Editing a minibinder against a Leptospira putative flavin reductase like protein

Target, the putative flavin reductase like protein from Leptospira: MPASIDQFKTSLSLWASGVSVITYGSSHQKGGVTVSSFSSVSLEPPLVLFCLAKHSKAKEAIESAGNFAVNILSSEQKQISADFASGSLDKAVVLEGLNPGKLSTGAPILNGCLASLDCLVHQILDAGDHWIFLGQVEAVVTKEGSPLLYFNRNYRELV

Starting binder: SNVEDFKKELLQKIRALMYEIASEQEPRIEPFPNLTKKELKFNKQLDEFGDQLVELRLRIENEDLSIEELEEIKEKIKEIRKSFKKVAAKQ

Predicted starting complex, target first:
Amino acid sequence: MPASIDQFKTSLSLWASGVSVITYGSSHQKGGVTVSSFSSVSLEPPLVLFCLAKHSKAKEAIESAGNFAVNILSSEQKQISADFASGSLDKAVVLEGLNPGKLSTGAPILNGCLASLDCLVHQILDAGDHWIFLGQVEAVVTKEGSPLLYFNRNYRELV
Amino acid sequence: SNVEDFKKELLQKIRALMYEIASEQEPRIEPFPNLTKKELKFNKQLDEFGDQLVELRLRIENEDLSIEELEEIKEKIKEIRKSFKKVAAKQ
Repeated sequence: MPASIDQFKTSLSLWASGVSVITYGSSHQKGGVTVSSFSSVSLEPPLVLFCLAKHSKAKEAIESAGNFAVNILSSEQKQISADFASGSLDKAVVLEGLNPGKLSTGAPILNGCLASLDCLVHQILDAGDHWIFLGQVEAVVTKEGSPLLYFNRNYRELV
Repeated sequence: SNVEDFKKELLQKIRALMYEIASEQEPRIEPFPNLTKKELKFNKQLDEFGDQLVELRLRIENEDLSIEELEEIKEKIKEIRKSFKKVAAKQ
């Protein structure tokens, strides 16, 4: 018997996760999107994934740029998470205000994250109402800190 | 200059209104926001106001606008705020 949509969403909300912001693009097509769907995929080659709704404007910007970064957020970055999870904020302006860096691929890199993974788009897969973006990791930076967590529809912190 | 000061004022008003609109929305963390159909519809209406404001910001930053054109943008910002307030009041 298939689960209802509400049962499915409830089940997913109980999977505790970190929080990541996917940053992408350049000039007026730059932006970011907050996701909890980050996963490691492969060591050889080094691959990661995230999932993006098909209605997202980010799909075309990331595909056209051929790169993106995964920015794993610290507990100090809850506001960054909220800003990139908003549909009404100007993501290019939000991103620009954070003075992002760059590593190997040219994707914008957020400062101060626990980790930033600089990726080339490896493959984009059709997965129902979402895309799965596979990225091949070309460079990484890491920083000490505590993680920003997401559980049961709320931000959490390690105790 | 007077034009550059006016542009700065308008960009500041746009940013402030965007945050006001965002304060009415629940964050959407991918892949599945936990919003009802009513909440999703409301968020989409508010997203449309955000899109209009982005368009105005891009005009201010990329076009050689006269004072009269900047006054027109100022009036458009007021109209967007009024429409937003009407939609928000019904929620």

All structures and effects on binding here are computed predictions, and none is measured.

1. What follows from D51N, when binder D51 in helix 2 forms a salt bridge with target K57? Result: Predicted affinity decreases, so the starting binder remains the working design. N51 only grazes K57, suggesting that the negative charge matters opposite this lysine.

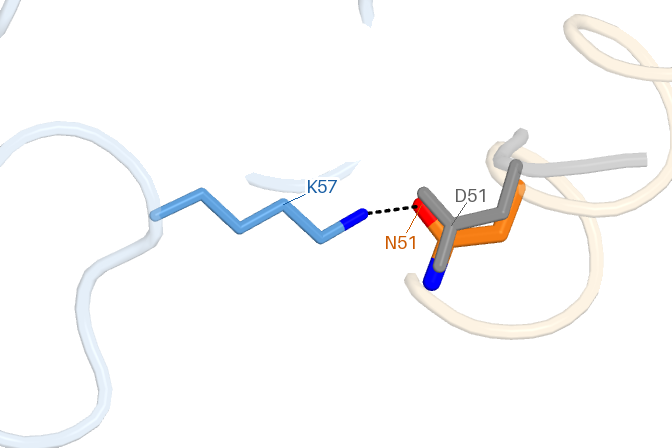
D51N beside target K57, with the old side chain gray, the new one orange and the target blue. In every panel, a dashed line is a polar contact in that particular model; the text follows the consensus of the predictions, so the two can differ.

2. Does the charge reversal E26K matter at a binder loop residue with no lasting target contact? Result: Predicted affinity decreases, and the edit is dropped. K26 has no stable partner either, so the contacts do not explain the loss.

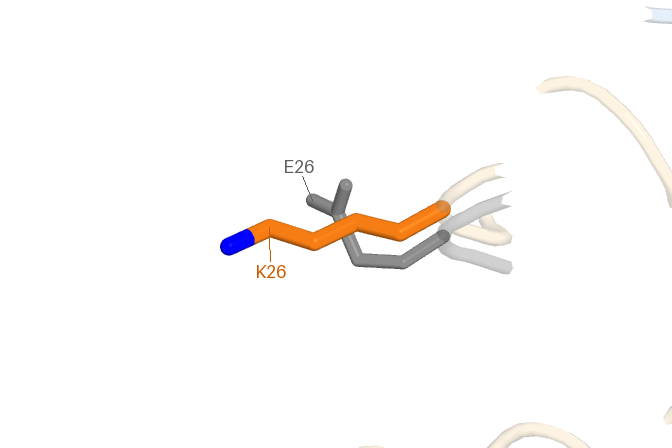
E26K, with no target residue near enough to draw.

3. What does N34Y do in the binder loop, where asparagine rests against target R153? Result: Predicted affinity is essentially unchanged, and N34 stays. The tyrosine reaches target K9, L12, S13, Y150 and R153, so touching more surface is apparently not enough.

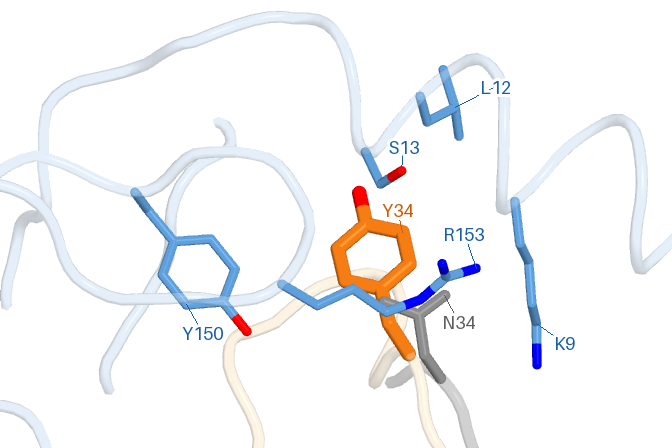
N34Y with target K9, L12, S13, Y150 and R153.

4. How does R28K+N34S fare, when binder loop residue R28 shares a backbone hydrogen bond with target A85 and binder N34 touches target R153? Result: Predicted affinity increases, and both edits enter the working design. K28 keeps the backbone bond, S34 adds a hydrogen bond to R153, and binder M18 gains contact with target V93. The small hydroxyl group may suit the arginine, but neither edit can be credited alone.

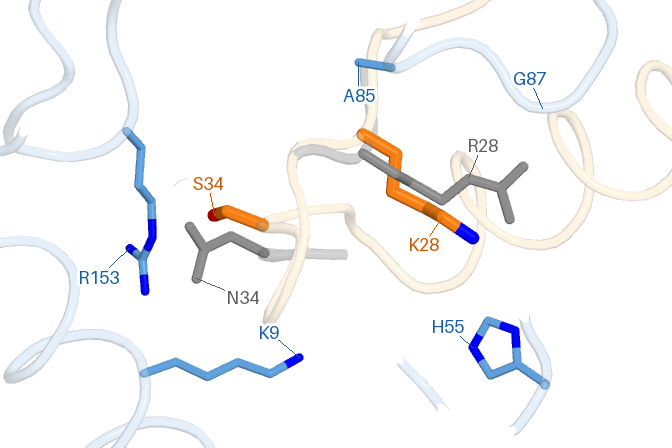
R28K+N34S with target K9, H55, A85, G87 and R153.

5. In helix 1, binder R15 lies against target V93; what is the effect of R15Y? Result: Predicted affinity decreases sharply, so R15 stays. Y15 still touches V93, and binder I21 and A22 gain contacts with target S88. However, binder M18 loses target L89 and V93, and binder Q25 loses its bond to the S88 backbone. The ring may shift how this helix sits.

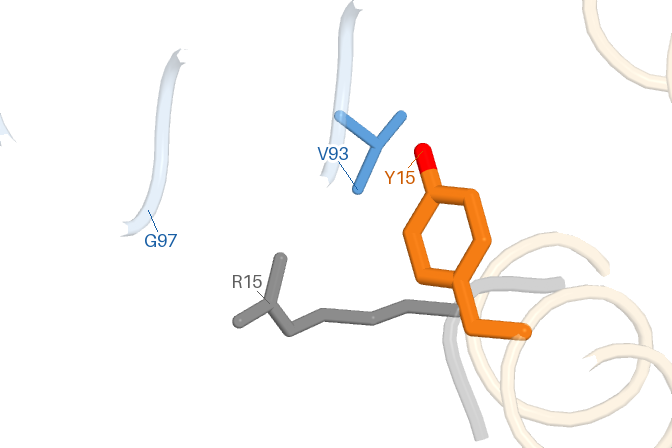
R15Y with target V93 and G97.

6. What happens with P27I, which replaces a binder loop proline touching target A82? Result: Predicted affinity increases, and I27 joins the working design. It rests on target S86, while binder K28 gains a hydrogen bond to the target R153 backbone and binder I29 and E30 gain bonds to target Y150. Some contacts with target V35, S36 and S88 disappear. Removing the rigid proline may let the loop settle differently.

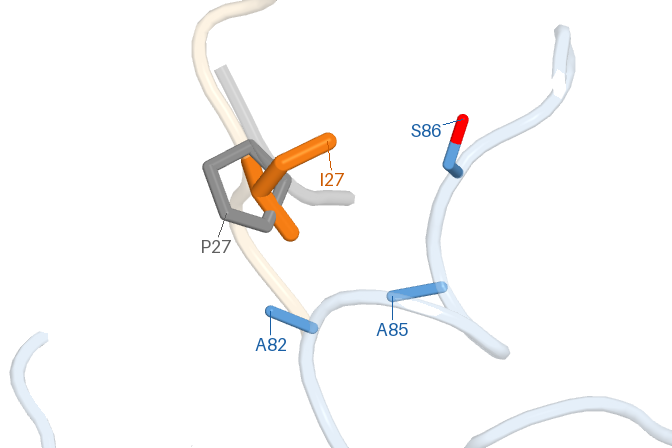
P27I with target A82, A85 and S86.

7. Binder L46 in helix 2 only brushes target S88; does trimming it with L46A matter? Result: There is little change in predicted affinity, and L46 is retained. Alanine also just skims S88, so the larger side chain seems to contribute little, although binder S34 loses its hydrogen bond to target R153.

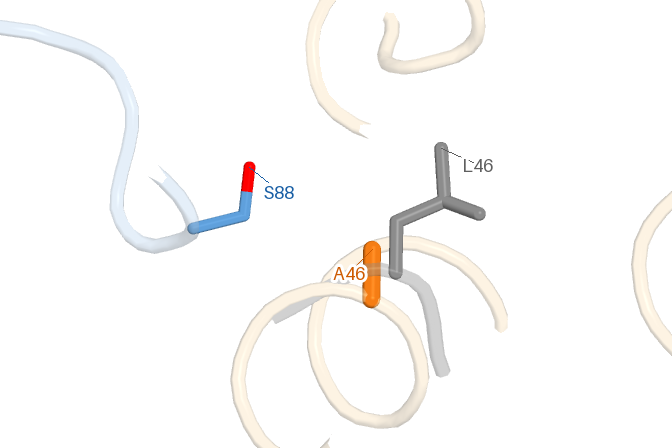
L46A with target S88.

8. How does G50N affect helix 2, where the binder glycine makes faint contact with target S88? Result: A large decrease in predicted affinity follows, and G50 stays. The binder can no longer be placed reliably, so its new contacts are unknown. One possibility is that there is no room for asparagine.

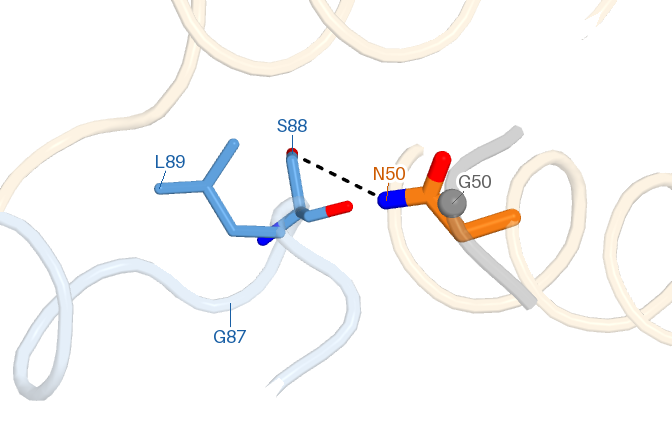
G50N with target G87, S88 and L89.

9. What comes of K28P, given that binder K28 in the loop hydrogen bonds to the target R153 backbone? Result: Predicted affinity holds about level, and the working design keeps K28. Proline only grazes target Y150. Binder I27 loses target S86 and binder S34 loses its bond to R153, while binder R15 gains target V93. The lysine's hydrogen bond appears dispensable.

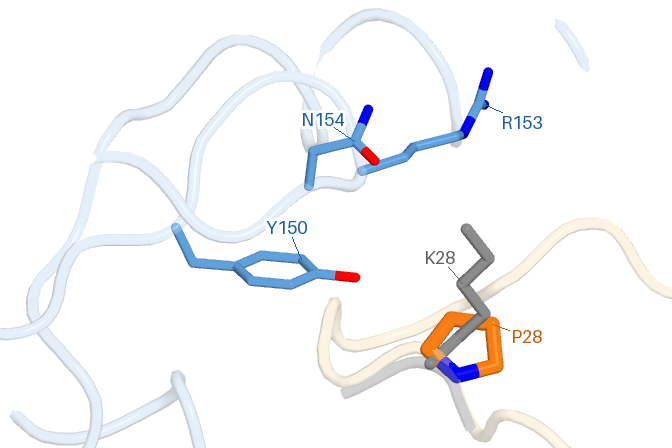
K28P with target Y150, R153 and N154.

10. Binder loop residue I29 nestles against target V19, T34, Y150 and Y155, its backbone bonding to target S36 and Y150; what does I29R do? Result: Predicted affinity decreases, so I29 stays. Arginine keeps the backbone bonds and both tyrosine contacts and hydrogen bonds to Y155, but loses V19 and T34. Binder K28 also loses its bond to target R153. This largely hydrophobic site probably suits a compact, nonpolar side chain better.

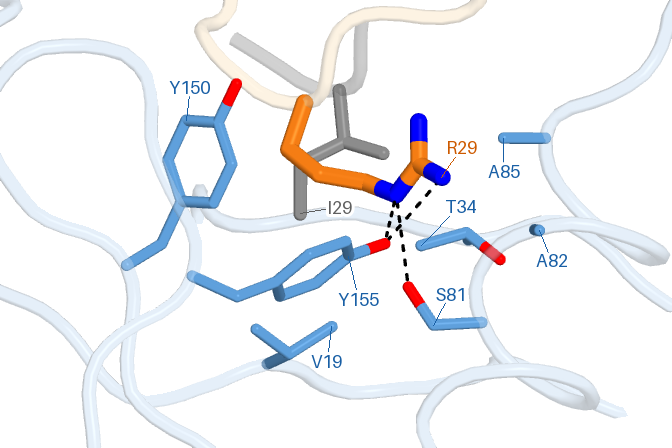
I29R with target residues including V19, T34, Y150 and Y155.

11. What about I29Y+D51E, which changes that same isoleucine and lengthens the binder acid paired with target K57? Result: Predicted affinity decreases greatly, and neither edit is kept. Y29 touches target V19, T34, V35, S36 and Y150 and bonds to the V35 backbone, but loses target Y155. E51 retains the salt bridge, and binder K28 loses its bond to target R153. Either larger side chain could disturb the fit, and this trial cannot separate them.

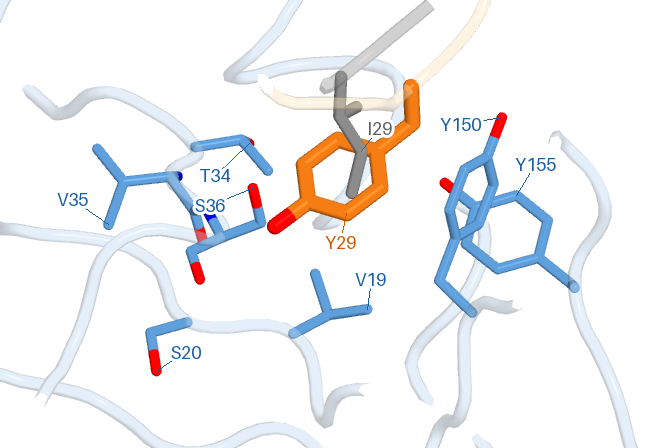
I29Y with target residues including V19, T34, V35, S36 and Y150.

12. How does A22Q+F32Y turn out, when binder A22 in helix 1 touches target L89 and binder F32 in the loop lies against target F8, K9, L12 and H130? Result: The pair brings a steep decrease in predicted affinity and is discarded. Q22 hydrogen bonds to target D83 and the target A82 backbone and touches target S86 and L89, while Y32 keeps only L12. Binder M18 and E30 lose target V93 and R153, respectively. The added hydroxyl may unseat the ring, though the bulkier glutamine could also be responsible.

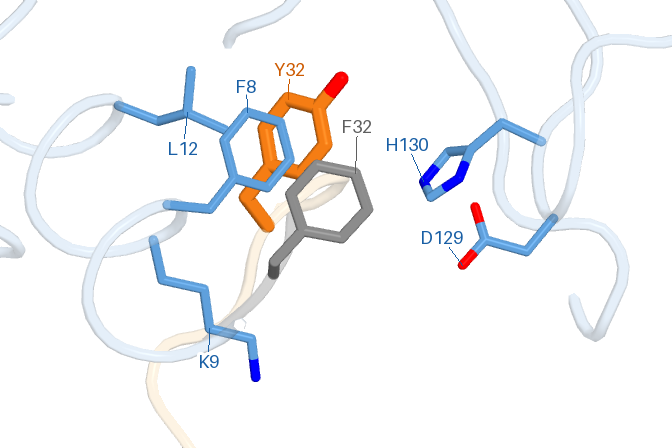
F32Y with target F8, K9, L12, D129 and H130.

13. Binder V54 in helix 2 sits against target D90; what follows from V54L? Result: Predicted affinity decreases sharply, and V54 remains. Leucine still touches D90, but binder R57 no longer packs against that residue and binder M18 loses target V93. The longer side chain probably crowds this patch.

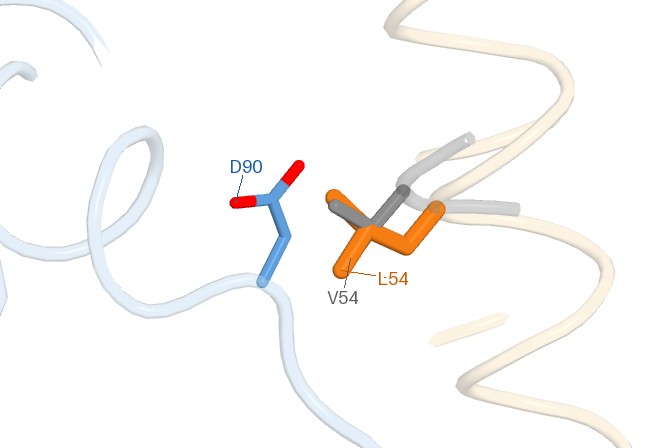
V54L with target D90.

14. What does I29Y do alone, replacing the binder isoleucine that lies among target V19, T34, Y150 and Y155? Result: Predicted affinity decreases, and the working design keeps I29. Tyrosine retains those partners and bonds to the backbones of target V35 and S36, but binder K28 and E30 lose their bonds to target R153 and Y150, respectively. Its bulk may distort the loop. The loss is smaller than in trial 11, suggesting that D51E adds a cost there.

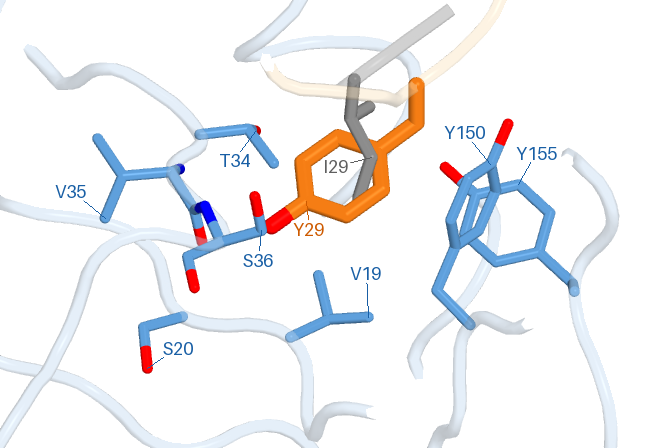
I29Y with target residues including V19, V35, S36, Y150 and Y155.

15. In helix 1, binder M18 contacts target L89, D90 and V93; how does M18N fare? Result: Predicted affinity increases, and N18 enters the working design. It hydrogen bonds to the backbones of target S88 and D90 while still touching L89, and binder R15 picks up V93. A short amide seems well matched to the backbone of this target loop.

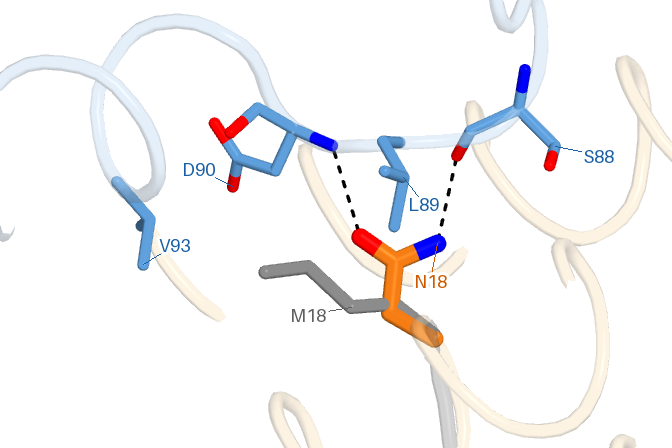
M18N with target S88, L89, D90 and V93.

16. What is the effect of N18Q+Q25D, when binder N18 bonds to the target S88 and D90 backbones and binder loop residue Q25 bonds to target S86 and S88? Result: With both edits, predicted affinity decreases, so neither is carried forward. Q18 bonds only to D90 and D25 only to S86, and binder D47 loses its bond to the S88 backbone. A thinner network around S88 is a likely cause, though each edit's share is unknown.

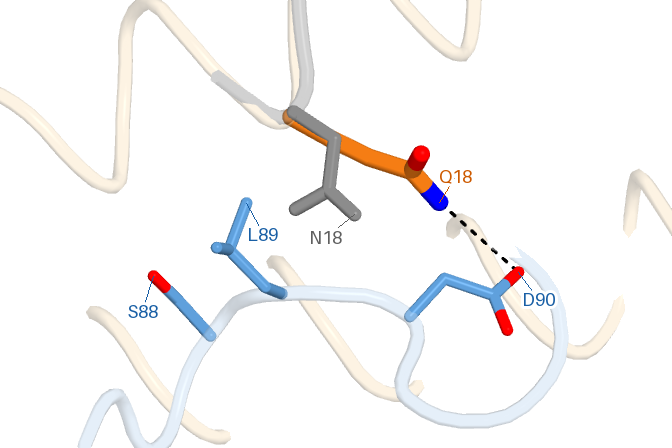
N18Q with target S88, L89 and D90.

17. Binder Y19 in helix 1 leans on target L89, and binder E30 in the loop just brushes target S36; what does Y19Q+E30D do? Result: Predicted affinity stays about the same, and the edits are not adopted. Q19 scarcely reaches L89, while D30 hydrogen bonds to target Y150 and touches target R153. A loss and a gain may cancel, or both edits may matter little.

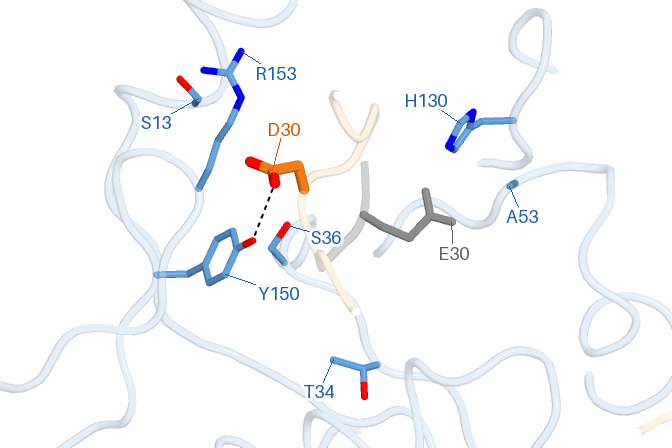
E30D with target residues including S36, H130, Y150 and R153.

The best design overall carries M18N+P27I+R28K+N34S, with a confidently modelled interface and a large increase in predicted affinity over the start.

Final binder: SNVEDFKKELLQKIRALNYEIASEQEIKIEPFPSLTKKELKFNKQLDEFGDQLVELRLRIENEDLSIEELEEIKEKIKEIRKSFKKVAAKQ

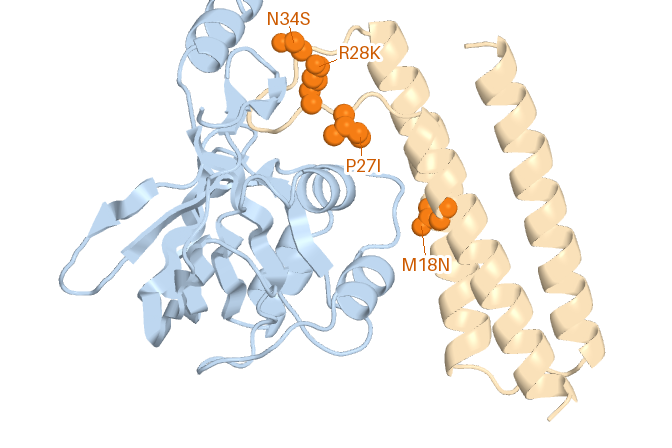
The final complex, with the target pale blue, the binder pale orange and side chains that differ from the start as orange spheres.

What does this target want from a binder? In the binder loop, the predictions favor hydrophobic side chains: I27 against target A85 and S86, I29 among target V19, T34, Y150 and Y155, and F32 against target F8, K9, L12 and H130. Nearby, the small polar binder S34 bonds to target R153, though its predicted benefit is seen only together with R28K.

Along target S86 to D90, the predictions favor hydrogen bonding side chains, namely binder N18, Q25 and D47, with binder Y19 and A22 covering target L89. They also favor a close fit through binder G50 and V54, binder R15 beside target V93, and complementary charges, pairing binder D51 with target K57 and binder R57 with target D90.

On the binder, the predictions argue against more bulk at 29, 50 or 54, removing the charge at 51, tyrosine at 15 and lysine at 26. A22Q+F32Y and N18Q+Q25D are disfavored as pairs. Extra contacts at an edited residue do not ensure higher predicted affinity, so each edit is best judged by its effect on the whole interface.